Scientist: The target is a DUF4276 domain-containing protein from Flavobacteriales.

Target sequence: MAVIGVECNADRYFFAKLLGNKGLIRKEKNESEVIKGIVQRSKDSFRIGIIDEDKNKRIPADFKEIYKDANSRCFKREEKFQFLFLIGPRQFEHWINSFLIKRNKDVSAFEFESFEEFMQKSKSVTPENDSRFAELIDYVLEEHASFDNHVLKVKLQIEYLLEKKFEFEIKEFVKI

Starting 79-residue minibinder: SMTLKEAKEEAKALGEEVDAARKAGKASSEHVEKIRKFLERAKGIDDRALRRFVKMQSSLTDAKALFFFKIQVDQLLAQ

Predicted complex (target, then binder):
């Protein structure tokens, strides 16, 4: 059962590999459908959504921010165990690029001529079929554990949520 | 040397021990040492999922290693 909703195919590919389980991830049409999939499909179920930061004004009023840093935020629905991650500073591609910057790289290390070209390929139907995209993602997957960073943080936060579900404790979550 | 199957079996057993100790409030530097020694023995095995697991666990502070060990073992075994 897919408990994590994401906006696009690149997100699905990345998070499935990051978490080691394709069955956890479902791609939705857009951020509105990610949110609907959390709040409407099963009103009291445990659910996670991952949407782009530039969609922050779409967050329902009963979701309260429980974590924020320069690249990521996490919201929890009041009285429920439903969570929304916002990845930024704008979109998934910027979130990945921020990681490359922390490693003193840019997309040209993976044969992209520009960030715009990387974004274009990332937004295709099967971005993993572009070997440059696949290699860039593999780099992030291999290196995120090597230092303190936003990709590692979000991975650990999601792992905590998947383990605890309805036993979630804010005091534990904020210490991740 | 340790095989992949043996590493997964040891990870499972150690994960259960660490998780039980953590839930009982008895997790200690002894358990961290067991984790670190296991990871050292397992790091040479040529399996992508295991190598990523070892790298992840090796990068964590002692407190986080204890907290996440069972969780990450379960993910490794669910491959």
């Amino acid at each position: 059962m897919a408990v994590i909703g994401v906006e696009c195919n690149a997100d699905r590919y990345f998070f499935a590999k990051l978490l080691g389980n394709k069955g956890l991830i479902r791609k939705e049409k857009n951020e509105s459908e990610v949110i609907k999939g959390i709040v409407q499909r099963s009103k009291d179920s445990f659910r996670i959504g991952i949407i782009d930061e530039d969609k922050n004004k779409r967050i329902p009023a009963d979701f309260k921010e429980i974590y924020k840093d320069a690249n990521s935020r996490c919201f929890k629905r009041e009285e429920k165990f439903q969570f929304l991650f916002l990845i930024g500073p704008r979109q998934f591609e910027h979130w990945i690029n921020s990681f490359l910057i922390k490693r003193n790289k840019d997309v040209s290390a993976f044969e992209f001529e520009s960030f715009e070209e990387f974004m274009q390929k990332s937004k295709s139907v099967t971005p993993e079929n572009d070997s440059r995209f696949a290699e860039l993602i593999d780099y992030v997957l291999e290196e995120h554990a090597s230092f303190d960073n936003h990709v590692l943080k979000v991975k650990l936060q999601i792992e905590y949520l998947l383990e605890k579900k309805f036993e979630f404790e804010i005091k534990e979550f904020v210490k991740i | 040397s340790m095989t992949l199957k043996e590493a997964k079996e040891e990870a499972k057993a150690l994960g259960e021990e660490v998780d039980a100790a953590r839930k009982a409030g008895k997790a200690s530097s002894e358990h961290v040492e067991k984790i670190r020694k296991f990871l050292e023995r397992a790091k040479g095995i040529d399996d992508r999922a295991l190598r990523r697991f070892v790298k992840m666990q090796s990068s964590l502070t002692d407190a986080k290693a204890l907290f996440f060990f069972k969780i990450q073992v379960d993910q490794l075994l669910a491959q």

What does the site look like?

Colleague: It is mostly helical, with an adjoining loop, and mixes hydrophobic side chains with charged ones, notably glutamates. The binder meets it mainly through its own helices 3 and 4. Every structure and outcome here is computed, with no lab measurement behind it.

Scientist: Is the interaction likely to be reinforced by Lys55Tyr, in the binder's helix 3?

Colleague: No, likely undermined, and severely. Lysine forms a salt bridge with the target's Glu143 and hydrogen bonds to its Ser146 and Glu142 backbone. With tyrosine, the binder cannot be placed reliably. A neutral ring probably suits this acidic patch poorly.

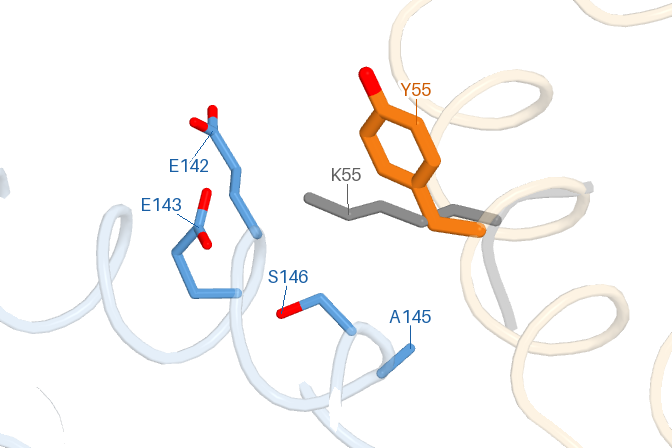
Lys55Tyr near the target's Glu142, Glu143 and Ser146, with the old side chain gray, the new one orange and target residues blue. Throughout, dashed lines are the polar contacts of just the one model drawn; the discussion ignores those that don't recur across predictions.

Scientist: Does Ile71Met, in helix 4, favour binding or disfavour it?

Colleague: The prediction disfavours it. Isoleucine rests against the target's Glu159 and Glu163, whose carbon stems can offer a nonpolar surface. The methionine variant has no dependable predicted arrangement, so its contacts cannot tell us why.

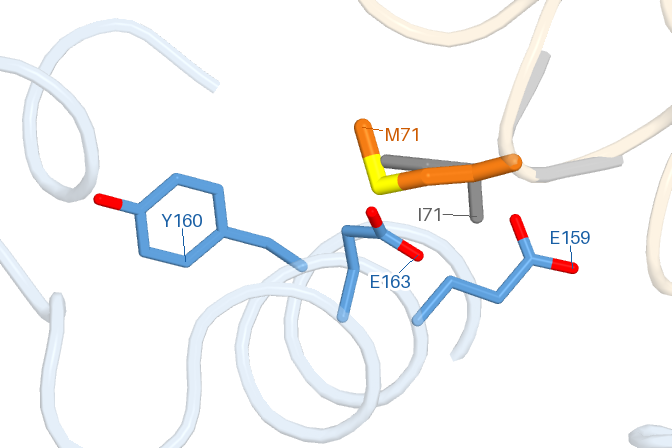
Ile71Met beside the target's Glu159, Tyr160 and Glu163.

Scientist: After Phe68Ile, also in helix 4, does predicted binding go down?

Colleague: Yes, a long way. The ring lies against the target's Leu156, Glu159, Tyr160 and Ile176. With isoleucine, the complex becomes uncertain. I infer that this patch needs phenylalanine's shape as well as its hydrophobicity.

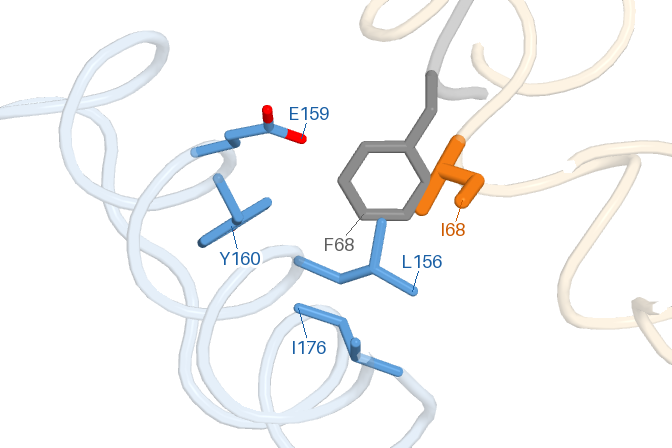
Phe68Ile among the target's Leu156, Glu159, Tyr160 and Ile176.

Scientist: Claim: the helix 3 variant Ser59His and the starting design bind about equally. True or false?

Colleague: False; the variant is predicted to bind better and becomes the current lead. Serine hydrogen bonds to the backbone of the target's Ala145. Histidine instead leans on Phe147 and hydrogen bonds to Asp148, so a polar ring seems to serve this target loop in both ways. The binder's Arg22 also gains a salt bridge to the target's Glu163, and its Lys55 swaps the backbone bond with Glu142 for a salt bridge.

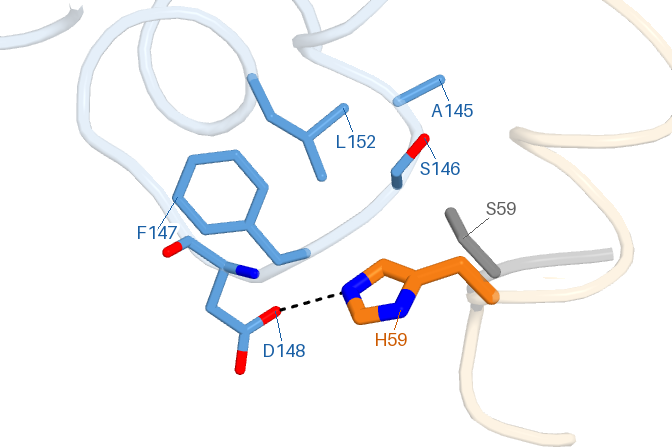
Ser59His beside the target's Ala145, Phe147 and Asp148.

Scientist: Is Gln79Lys, at the binder's C-terminus, likely to strengthen the interaction?

Colleague: No, it is likely left as is. Glutamine only grazes the target's Gly20, and lysine finds no lasting partner. The binder's Lys55 picks up contact with the target's Ala145, without evident benefit. The current lead keeps Gln79.

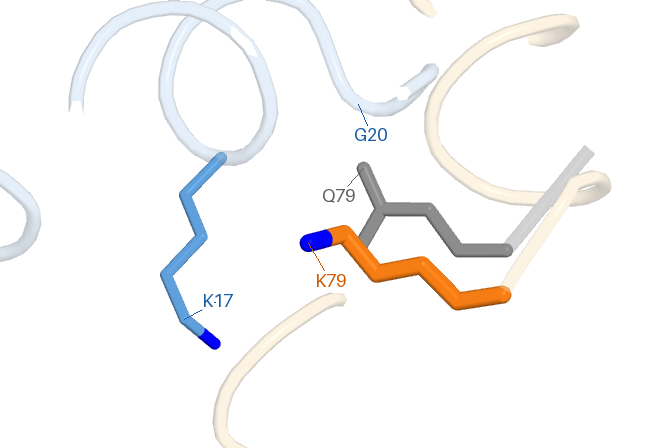
Gln79Lys near the target's Lys17 and Gly20.

Scientist: Does Phe68Trp help binding or hinder it?

Colleague: It is predicted to hinder it greatly. Phenylalanine fits against the target's Leu156, Glu159 and Tyr160, while tryptophan leaves the binder's position in doubt. With both a smaller and a larger replacement faring badly, the fit here looks specific.

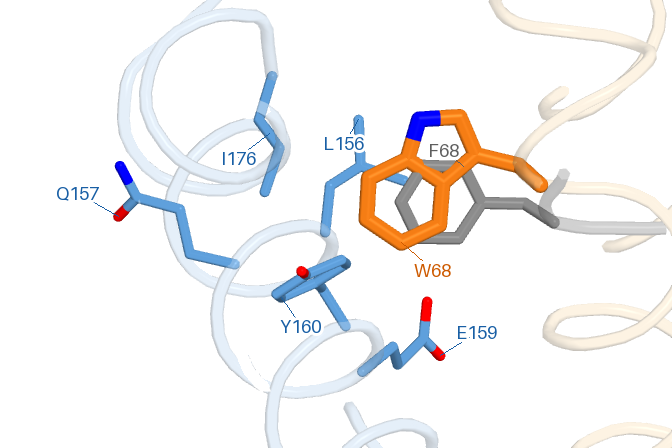
Phe68Trp among the target's Leu156, Glu159 and Tyr160.

Scientist: Does binding drop after Gln57Met, in helix 3?

Colleague: No, predicted binding rises sharply, and this becomes the current lead. Neither side chain keeps in touch with the target, so direct contacts don't explain it. The binder's neighbouring Met56 gains the target's Leu156 and loses its His144. Perhaps the mutation adjusts how helix 3 sits.

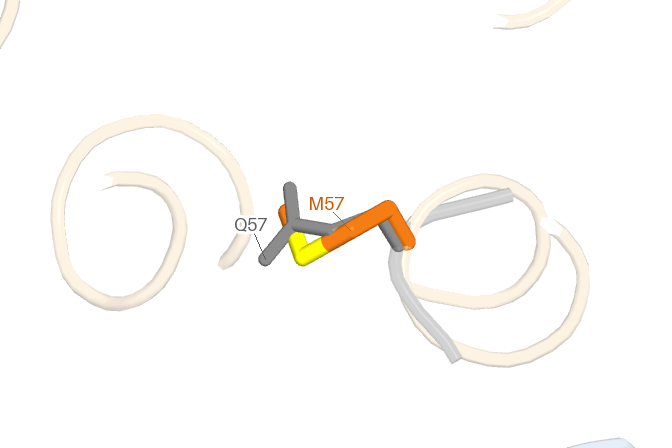
Gln57Met, with no target residue close enough to be drawn.

Scientist: Claim: Ile71Met, made on this new background, binds about as well as the current lead. True or false?

Colleague: False; its predicted binding is far worse. Methionine touches the target's Glu159 and Glu163 just as isoleucine does, so the contacts give no explanation. A compact, branched side chain may sit more firmly there than a flexible one.

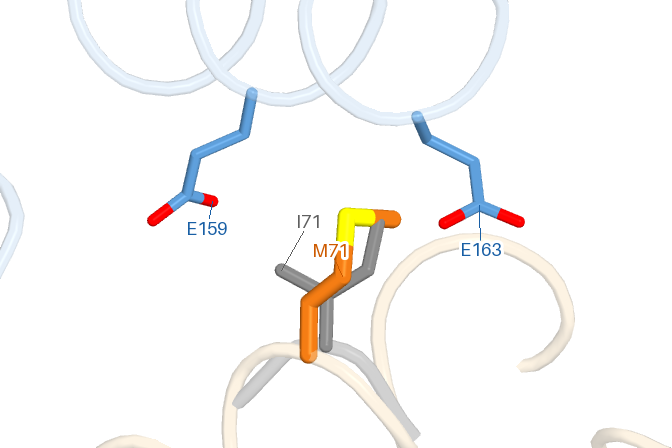
Ile71Met against the target's Glu159 and Glu163.

Scientist: Is the interaction likely to be reinforced by Arg52Leu, in helix 3?

Colleague: No, likely undermined. Arginine forms a salt bridge with the target's Glu142, whereas leucine can only lie against it. The lost charge pairing probably outweighs the new contacts that the binder's Lys55 makes with the target's Ala145 and Ser146.

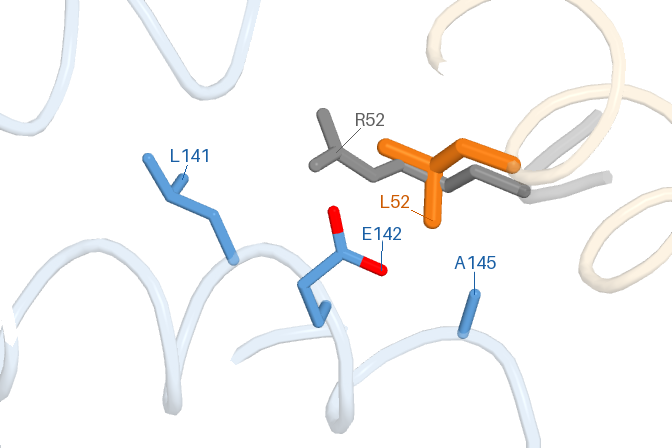
Arg52Leu near the target's Leu141, Glu142 and Ala145.

Scientist: Does the next step, the reversion His59Ser, favour binding or disfavour it?

Colleague: The prediction strongly disfavours it. Histidine nestles against the target's Ser146 and Phe147 and hydrogen bonds to Asp148; serine merely brushes Ala145 and Leu152. The binder's Arg22 and Phe67 also lose the target's Glu163, and Arg22 ends up near its like-charged Lys164. Histidine may therefore help position the whole binder.

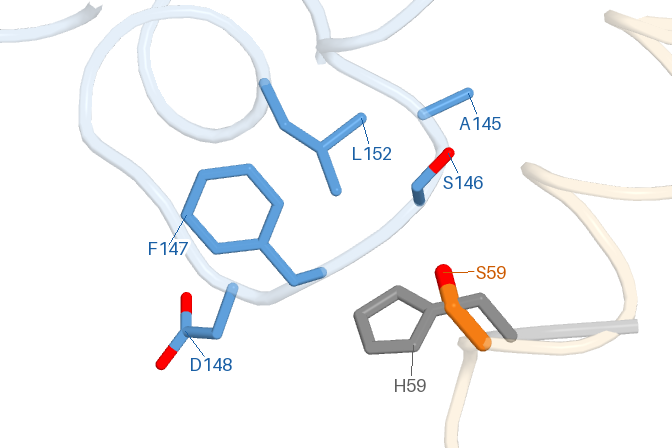
His59Ser beside the target's Ser146, Phe147, Asp148 and Leu152.

Scientist: After Thr61Asp, in the loop between helices 3 and 4, does binding go down?

Colleague: No, it is predicted to go up, making this the current lead. Neither residue holds a contact with the target. However, the binder's Lys64 is no longer close to the target's Lys153. Less repulsion between those positive charges could explain the gain, though the link is indirect.

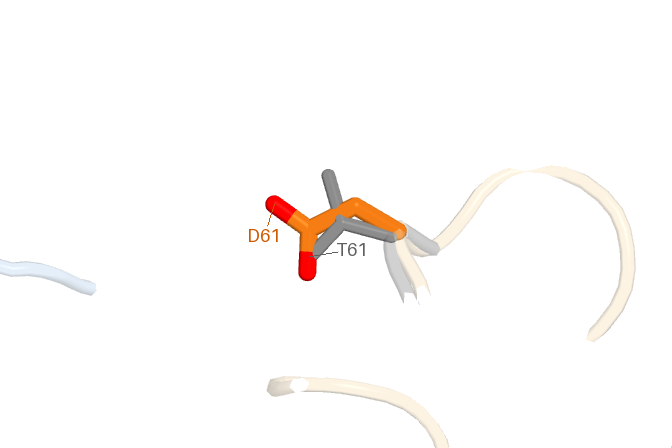
Thr61Asp, with no target residue near enough to be drawn.

Scientist: Claim: Gln72Val, in helix 4, leaves binding about level. True or false?

Colleague: False; the variant is expected to bind far worse. Glutamine hydrogen bonds to the target's Glu159, which the shorter, nonpolar valine hardly reaches. The binder's Arg22 and Lys23 also lose their salt bridges to the target's Glu163. New contacts from the binder's Lys55 and Phe67 apparently don't compensate.

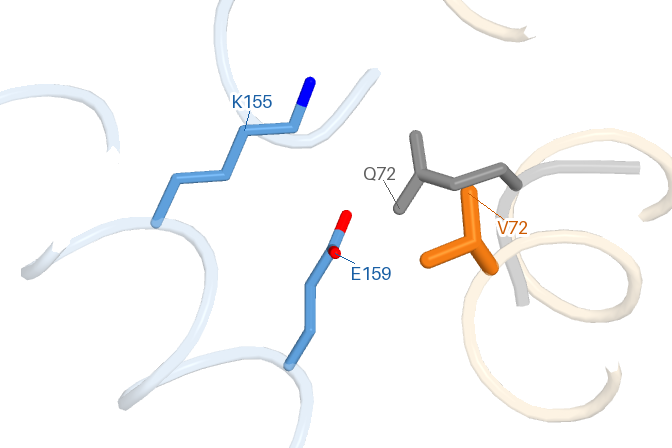
Gln72Val near the target's Lys155 and Glu159.

Scientist: Is Lys64Met, in helix 4, likely to reinforce the interaction?

Colleague: No, likely to weaken it. Both side chains rest on the target's Ile176, so the contacts don't account for the loss. Lysine already offers a nonpolar stem, and its charged tip may contribute something more.

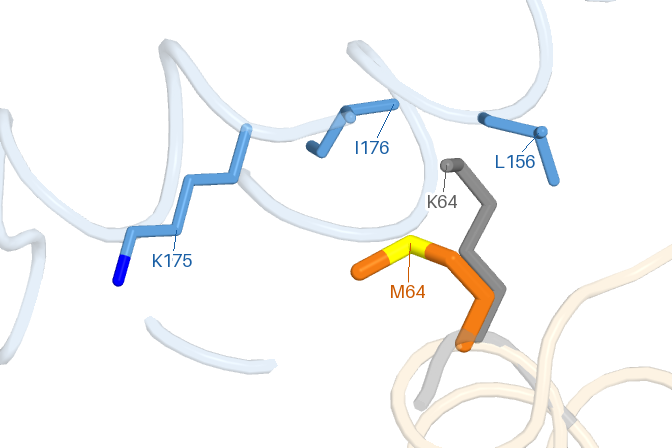
Lys64Met near the target's Leu156, Lys175 and Ile176.

Scientist: Does Phe67His, in the same helix, work for binding or against it?

Colleague: Heavily against it, by prediction. Phenylalanine spans the target's Tyr160, Glu163 and Lys164, but histidine retains only Tyr160. The smaller, more polar ring probably covers this surface less well. The binder's Lys23 also loses its salt bridge to Glu163, and its Arg22 comes near the like-charged Lys164.

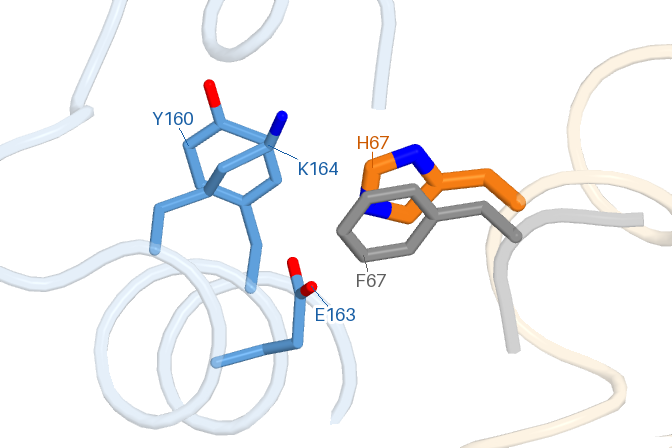
Phe67His beside the target's Tyr160, Glu163 and Lys164.

Scientist: Does binding fall after Ile71Lys?

Colleague: Yes, predicted binding falls steeply. Isoleucine touches both Glu159 and Glu163 on the target. Lysine touches only Glu159 and, despite its charge, forms a salt bridge with neither. Together with methionine, this suggests that long, flexible chains are a poor substitute for isoleucine's shape.

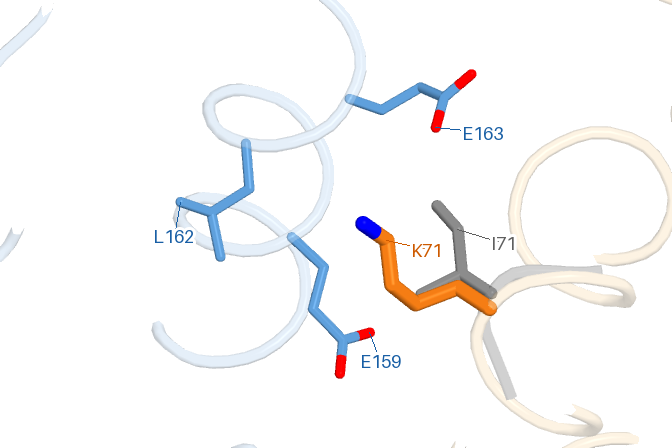
Ile71Lys near the target's Glu159, Leu162 and Glu163.

Scientist: Claim: the Lys55Arg variant and the current lead bind about equally. True or false?

Colleague: True, about equally in the prediction, so lysine stays. In the current lead it lies against the target's Ser146, while arginine makes a salt bridge and a backbone hydrogen bond with Glu142. Those bonds bring no clear gain. Given the tyrosine result, a flexible, positive side chain seems to matter more than its exact partner.

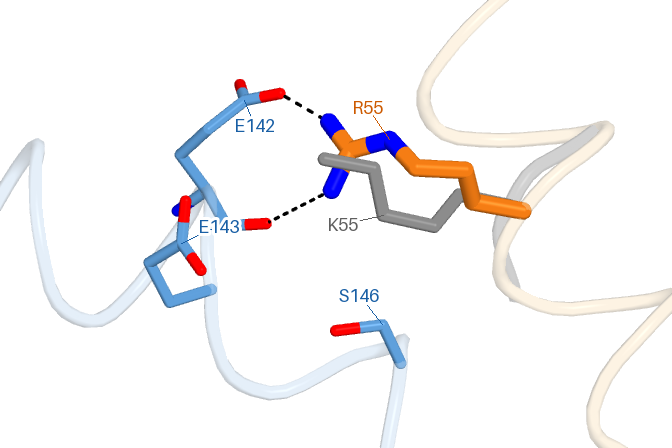
Lys55Arg near the target's Glu142, Glu143 and Ser146.

Scientist: Which design comes out best overall?

Colleague: The one carrying Ser59His, Gln57Met and Thr61Asp. It is predicted to bind far better than the start, with a confidently modelled interface.

Final sequence: SMTLKEAKEEAKALGEEVDAARKAGKASSEHVEKIRKFLERAKGIDDRALRRFVKMMSHLDDAKALFFFKIQVDQLLAQ

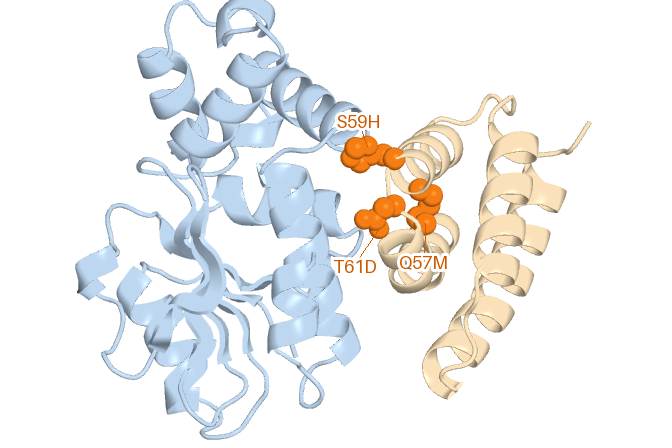
The final complex, with the target pale blue, the binder pale orange and the side chains that differ from the start as orange spheres.

Scientist: So what does this target want from a binder?

Colleague: On the binder's helix 4, the predictions favour Phe67 and Phe68 around the target's Tyr160, branched Ile71 against its Glu159 and Glu163, and Gln72 hydrogen bonding to Glu159. They also prefer lysine to methionine at binder position 64.

On helix 3, they favour His59 against the target's Ser146, Phe147 and Asp148, with Arg52 and either lysine or arginine at 55 near its Glu142. The binder's Met56 covers the target's Leu152 and Leu156, and its Arg22 and Lys23 pair with Glu163, though no step mutates those positions. Met57 and Asp61 appear to help the binder without steadily touching the target.

The predictions argue against resizing the ring at binder position 68, making 67 smaller and more polar, putting long, flexible chains at 71, removing the charge at 52 or 55, and shortening the hydrogen-bonding side chains at 59 and 72.